The target is a DUF1064 domain-containing protein from Bacillus.

Target sequence: MKSIPTVVEGIQFDSRTEARYYKYLRSKRDVVHIECHPSYTLIPSFTIPSSLTQSGKSKKEAMKFTPDFKVTYADGRIEVIDVKGSKKAINDGFPVRRKLWEFQNQQELIVVIWDKDKRKWIRS

Starting nanobody, numbered sequentially along the chain: DVQLVESGGGLVNPGGSLRLSCAASGRTVSDYNMGWFRQAPGKEREFVVAIFRDGKTNDAVSLEGRFTISRDNAKNTVYLQINSLRPEDTAVYYCASWESRGGGSVLNLDDLPYWGQGTLVTVSS

Backbone model:
Amino acid sequence: MKSIPTVVEGIQFDSRTEARYYKYLRSKRDVVHIECHPSYTLIPSFTIPSSLTQSGKSKKEAMKFTPDFKVTYADGRIEVIDVKGSKKAINDGFPVRRKLWEFQNQQELIVVIWDKDKRKWIRS
Amino acid sequence: DVQLVESGGGLVNPGGSLRLSCAASGRTVSDYNMGWFRQAPGKEREFVVAIFRDGKTNDAVSLEGRFTISRDNAKNTVYLQINSLRPEDTAVYYCASWESRGGGSVLNLDDLPYWGQGTLVTVSS
């Protein structure tokens, strides 16, 4: 399915699947807040010595990771969620960023995929 | 019978700091979940930070750690410390309280059972 940007409640989503999951979260009991597109820094920017630049230095940009949602529940549970249209939509870089984020936060990052046959969201 | 009263709002310069207070009556602040929310002109009310019954805290990632909640049980008061103030922090700040379960109703941002009247923070540009 082609990714189509979608706007819901003034929020732009990268796909209809992401927007559907937002609507699902809005319907759940005991959700206090949904933060959309929380941006985490996995590695801050830094500079190293370099023999490959005229200045002798090489600046490395920060490594960012932006999951789809951070969900806060009434009892204090927090879920950080990334929505995928399918298992095939997971690119090579995602498992690396997921592992770094999970290490940094000591918390699982939840991936959700819509299962058309079961008509429900599958978590992994 | 539960009352939440915010205070401490005002006009501040960018880069400054401010501490807001939420005085509670009718309940003990350590027995409930407490949170700070804000609403800028023309925007939806948004989550800032919460302190839960167990003492754990949670803040919005977008606020970059500039907002800290604390609890003073002796004064039955919850505080919001705001640092490195920016013009976009201009909003009415609300204190709210909720139990860990919503009973028979959906518990979400618009349905939290107890809110204060709000205190205005204006950050000059």

All structures and binding effects described here are computed predictions, not measured results.

The first mutant combines L109→I and D111→S in the nanobody's CDR3. L109 only grazes target V31 and V32, and D111 makes no lasting contact with the target. The pair is favored by the calculation and is carried forward. I109 touches the same valines just as lightly and S111 remains free, so the contacts do not explain the gain, and neither swap can be credited alone.

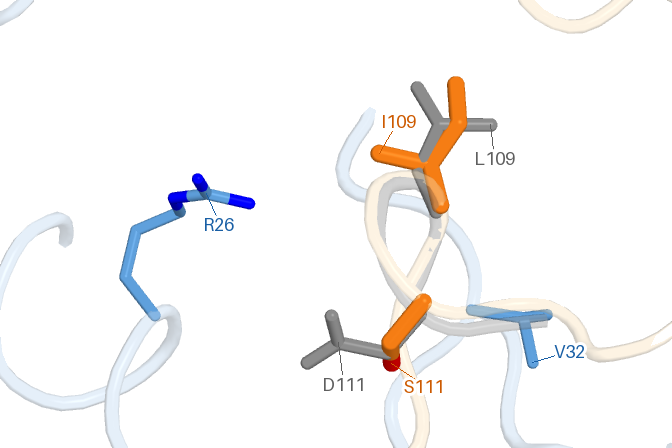
L109→I and D111→S near target R26 and V32, with old side chains in gray, new ones in orange and target residues in blue. The close-ups each come from a single predicted structure, whose polar contacts are dashed; only those that persist from model to model count as bonds in the text.

On this background, N108→L replaces a CDR3 asparagine that also just brushes target V31 and V32. Predicted affinity is higher, and this mutant becomes the best design so far. L108 packs against target R26 and V31, and its backbone hydrogen-bonds to that of V31. Leucine probably suits the nonpolar surface of the valine and the arginine's stem, helping the two main chains to meet.

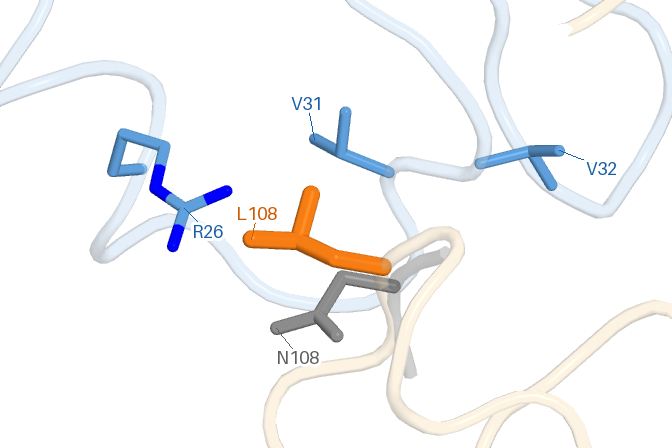
N108→L beside target R26, V31 and V32.

In CDR2, N58→L alters a residue that hydrogen-bonds to target K70 and T72 and rests against I78. The calculation strongly disfavors the swap, so N58 stays. No reliable bound arrangement emerges for the mutant. Leucine is close to asparagine in size but lacks its amide, which suggests that hydrogen bonding matters here.

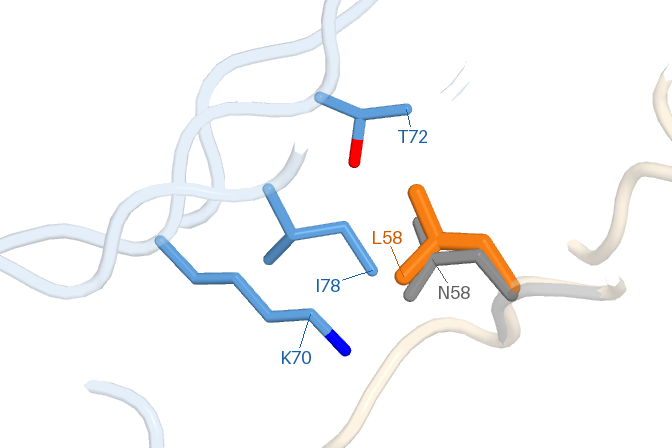
N58→L laid onto the earlier design's pose, with target K70, T72 and I78.

S100→R lengthens a CDR3 side chain that lies against target D75. Predicted affinity is much lower than for the best design so far. The arginine still touches D75 but forms no salt bridge, and the backbone of binder G102 loses its hydrogen bond to target D30. The added bulk may displace the adjoining loop without any return from the opposite charges.

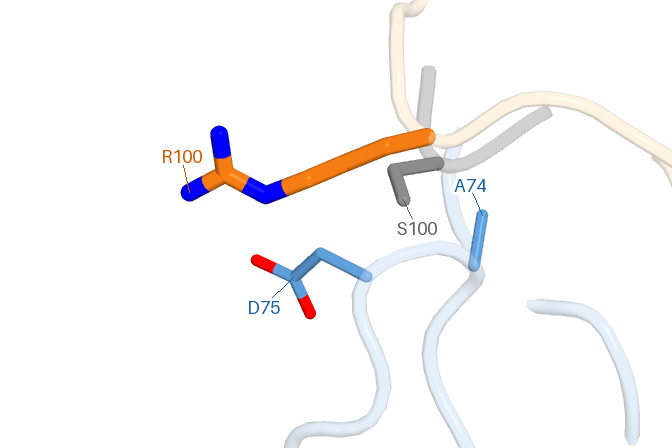
S100→R next to target A74 and D75.

G102→K adds a side chain to the CDR3 glycine whose backbone bonds to target D30. This swap is predicted to be very harmful. The model cannot place the mutant on the target with confidence, leaving no contacts to inspect. Glycine may allow a turn or a close approach that lysine cannot.

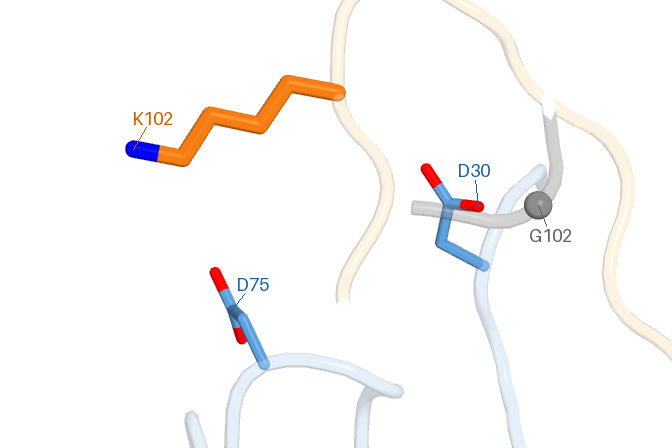
G102→K superimposed on the earlier design's pose, near target D30 and D75.

Further along CDR3, G104→W changes a glycine whose backbone hydrogen-bonds to target R29. The swap is predicted to be neutral and is not kept. W104 bonds instead to the main chain of target D30, binder G103 gains backbone hydrogen bonds to target R29 and D30, and framework F47 reaches target V32. Binder L108, however, leaves target R26. The loop seems to rearrange around the large ring, with gains and losses roughly cancelling.

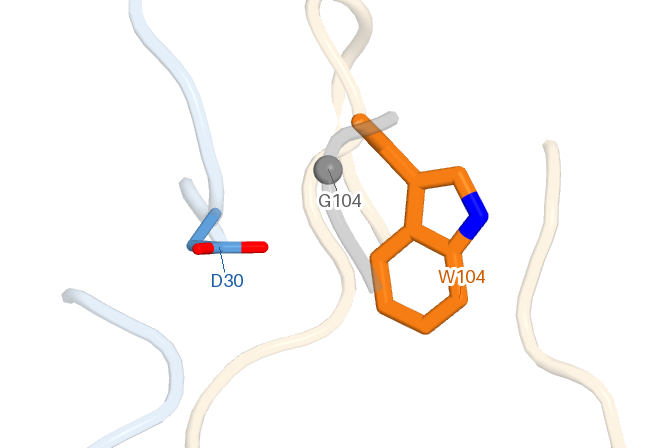
G104→W by target D30, with the old binder laid onto the new pose.

In CDR1, N33→L replaces an asparagine that hydrogen-bonds to the backbone of target A74. The mutant is heavily disfavored by the calculation, which finds no convincing complex. A leucine side chain cannot make this bond and may leave a polar backbone group covered but unpaired.

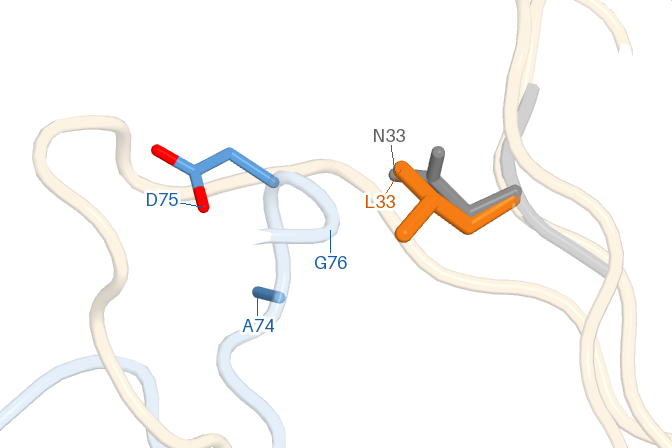
N33→L on the earlier design's pose, with target A74, D75 and G76.

The next mutant pairs N58→R in CDR2 with V106→E in CDR3. N58 bonds to target K70 and T72 and touches I78, while V106 at this stage leans on target S27. Together the swaps are predicted to be highly deleterious, and the binding geometry becomes uncertain. Arginine would bring bulk and positive charge close to target K70, and the result fits the earlier hint that position 58 needs a compact polar group. The glutamate could also be responsible.

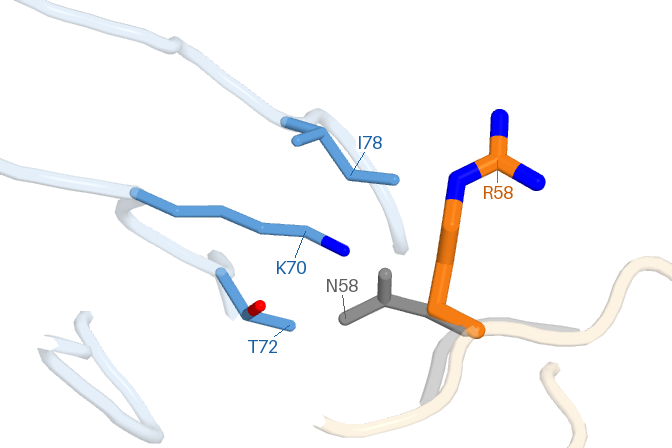
N58→R overlaid on the earlier design's pose, among target K70, T72 and I78.

W98→V shrinks a CDR3 residue that packs against target V32 and A74 and hydrogen-bonds to the A74 backbone. Predicted affinity is far lower, and no well-defined complex is obtained. Valine is hydrophobic too, but it probably cannot span the same surface, and it has no counterpart to the indole NH as a hydrogen-bond donor.

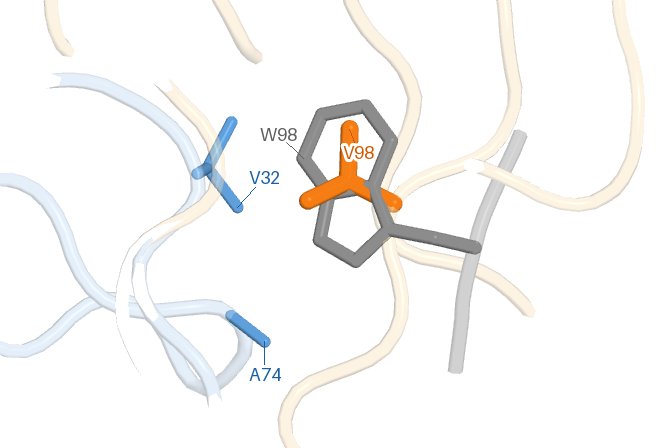
W98→V placed on the earlier design's pose, with target V32 and A74.

Two CDR2 swaps, F52→Y and D59→N, are made together. F52 covers target A74, D75 and G76, and the backbone of D59 hydrogen-bonds to target K70. Although both are conservative, the combination is predicted to be very harmful. The model settles on no trustworthy placement. The added hydroxyl might crowd the target loop, or the loss of negative charge might weaken an attraction to K70, but this mutant cannot separate the two.

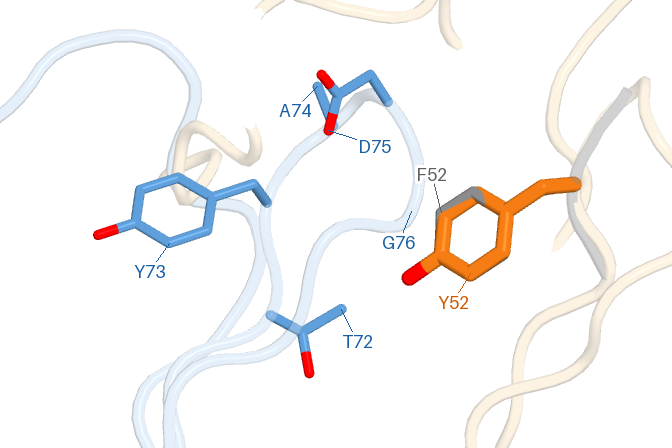
F52→Y laid onto the earlier design's pose, alongside target T72 through G76.

L107→P acts on a CDR3 residue that touches target D30 and shares a main-chain hydrogen bond with target V31. The swap is predicted to be beneficial and joins the best design so far. P107 now rests on target R29, which also gains hydrogen bonds from the backbones of binder G103, S105 and L108. In exchange, binder G102 loses its bond to target D30, and binder F52 and L108 lose contact with target A74 and R26, respectively. Proline restricts the backbone and has no amide hydrogen, so it plausibly steers the loop into a different, better-fitting alignment.

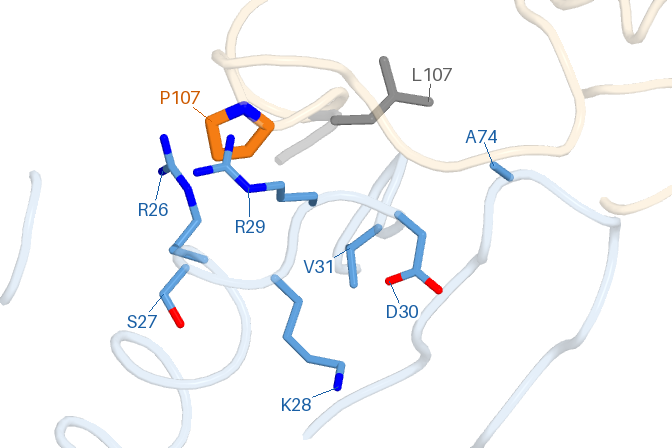
L107→P with target R26 through V31 and A74.

In the proline-containing design, G104→R changes a CDR3 glycine that now only skims target R29. The calculation strongly disfavors it and yields no dependable structure of the complex. So light a contact does not explain the loss. Because tryptophan is tolerated here in the earlier loop, glycine is not required in every setting. The realigned loop may have less freedom, or a positive charge may be unwelcome near target R29.

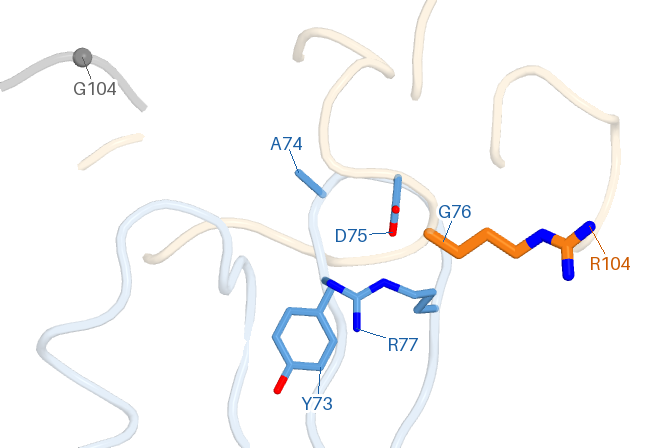
G104→R on the earlier design's pose, with target Y73 through R77.

I109→D introduces a charge into CDR3. In the best design so far, I109 nestles among target R26, V31, V32, H33 and I34, and its main chain hydrogen-bonds to that of V31. Predicted affinity is much lower with aspartate, and the mutant has no clear binding mode. Burying a carboxylate in this largely nonpolar patch is likely to be costly, even with R26 nearby.

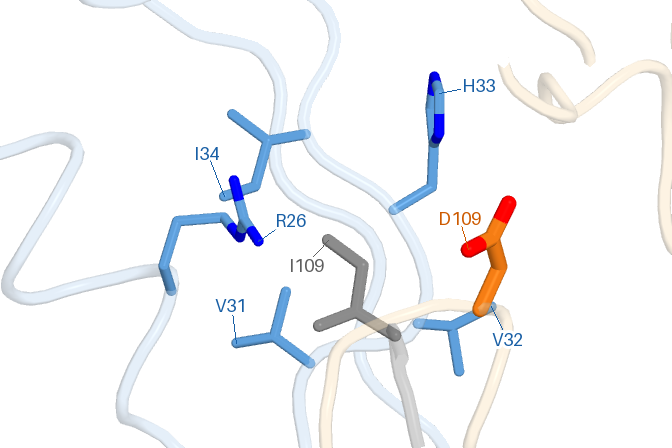
I109→D among target R26, V31, V32, H33 and I34.

I109→L alters the same packed isoleucine, this time together with D110→Y, which replaces an aspartate salt-bridged to target R26. The pair is predicted to be harmless but no better, so I109 and D110 remain. L109 keeps the backbone bond to target V31 and the packing with R26, H33 and I34, though not with the valines. Y110 both hydrogen-bonds to target R26 and lies against it. These contacts may substitute for the salt bridge, although opposing effects of the two swaps could also cancel.

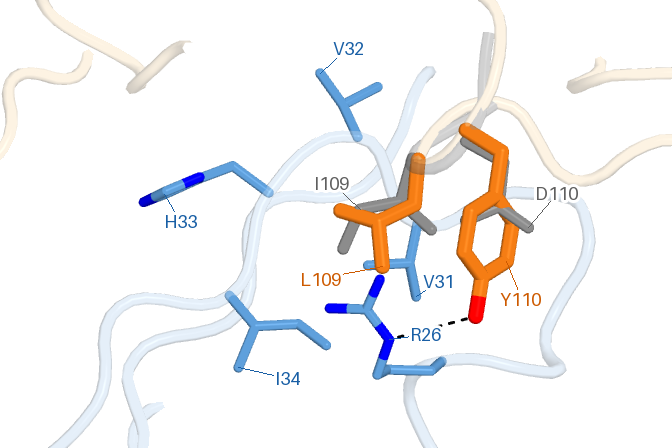
I109→L and D110→Y with target R26 and V31 through I34.

I109→P puts a ring at the position that packs between target R26 and V31 through I34 and pairs with the V31 backbone. This swap is predicted to be severely deleterious. The resulting complex is too uncertain to interpret. Proline is nonpolar, but its missing amide hydrogen and constrained shape probably disrupt both the main-chain pairing and the fit that isoleucine and leucine achieve.

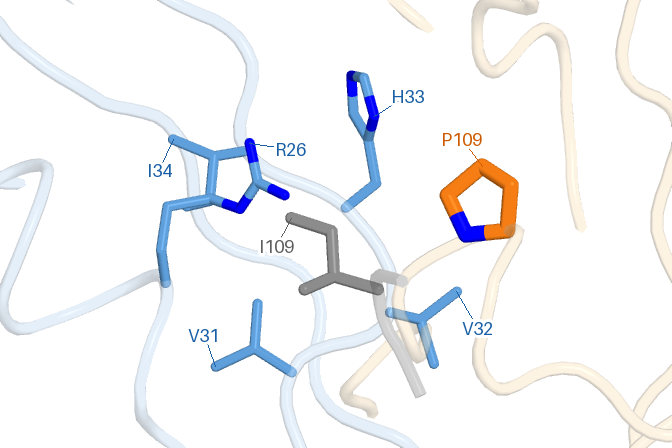
I109→P superimposed on the earlier design's pose, with target R26 and V31 through I34.

S100→I places a branched, nonpolar side chain where the CDR3 serine meets target D75. Predicted affinity is lower, and serine is retained. I100 still contacts D75, but binder G103 loses its main-chain bond to target R29, and binder L112 comes away from target V32. As with arginine at this position, a larger residue seems to keep the local contact while disturbing the loop elsewhere.

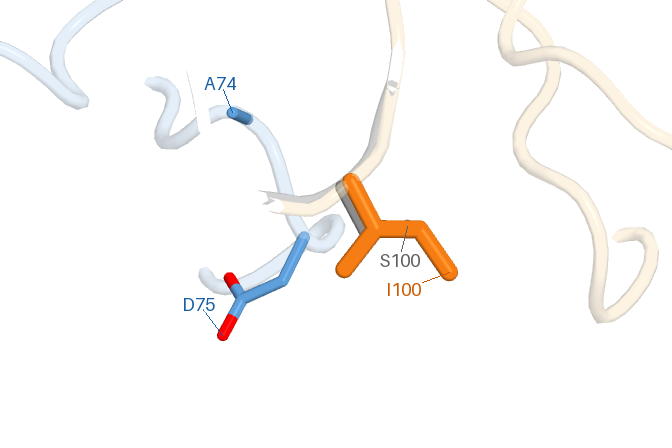
S100→I beside target A74 and D75.

The best design overall carries L107→P, N108→L, L109→I and D111→S. Its predicted affinity is far higher than that of the starting nanobody, and its interface is modelled with moderate confidence.

Final sequence: DVQLVESGGGLVNPGGSLRLSCAASGRTVSDYNMGWFRQAPGKEREFVVAIFRDGKTNDAVSLEGRFTISRDNAKNTVYLQINSLRPEDTAVYYCASWESRGGGSVPLIDSLPYWGQGTLVTVSS

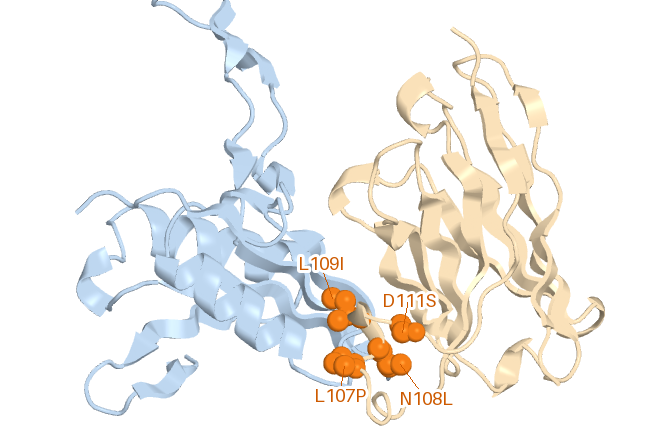
The whole final complex, with the target in pale blue, the binder in pale orange and side chains that differ from the start as orange spheres.

The predictions favor a binder that preserves its contacts with the target stretch from K70 to I78. This means compact hydrogen-bonding side chains at binder N33 and N58, a large aromatic donor at W98 and a small residue at S100. Binder F52 and D59 are best retained, though they are tested only as a pair. Framework F47, V61 and S62 add contacts around target H33 and E35, but their importance is untested.

In CDR3, the predictions favor a loop whose backbone pairs with target R29 and V31, with proline at binder position 107, leucine at 108 and a branched hydrophobic residue at 109. Position 110 engages target R26, either as aspartate or, alongside L109, as tyrosine. The calculations argue against leucine in place of binder N33 or N58, a small side chain at 98, bulk at 100, lysine at 102, arginine at 104, and aspartate or proline at 109.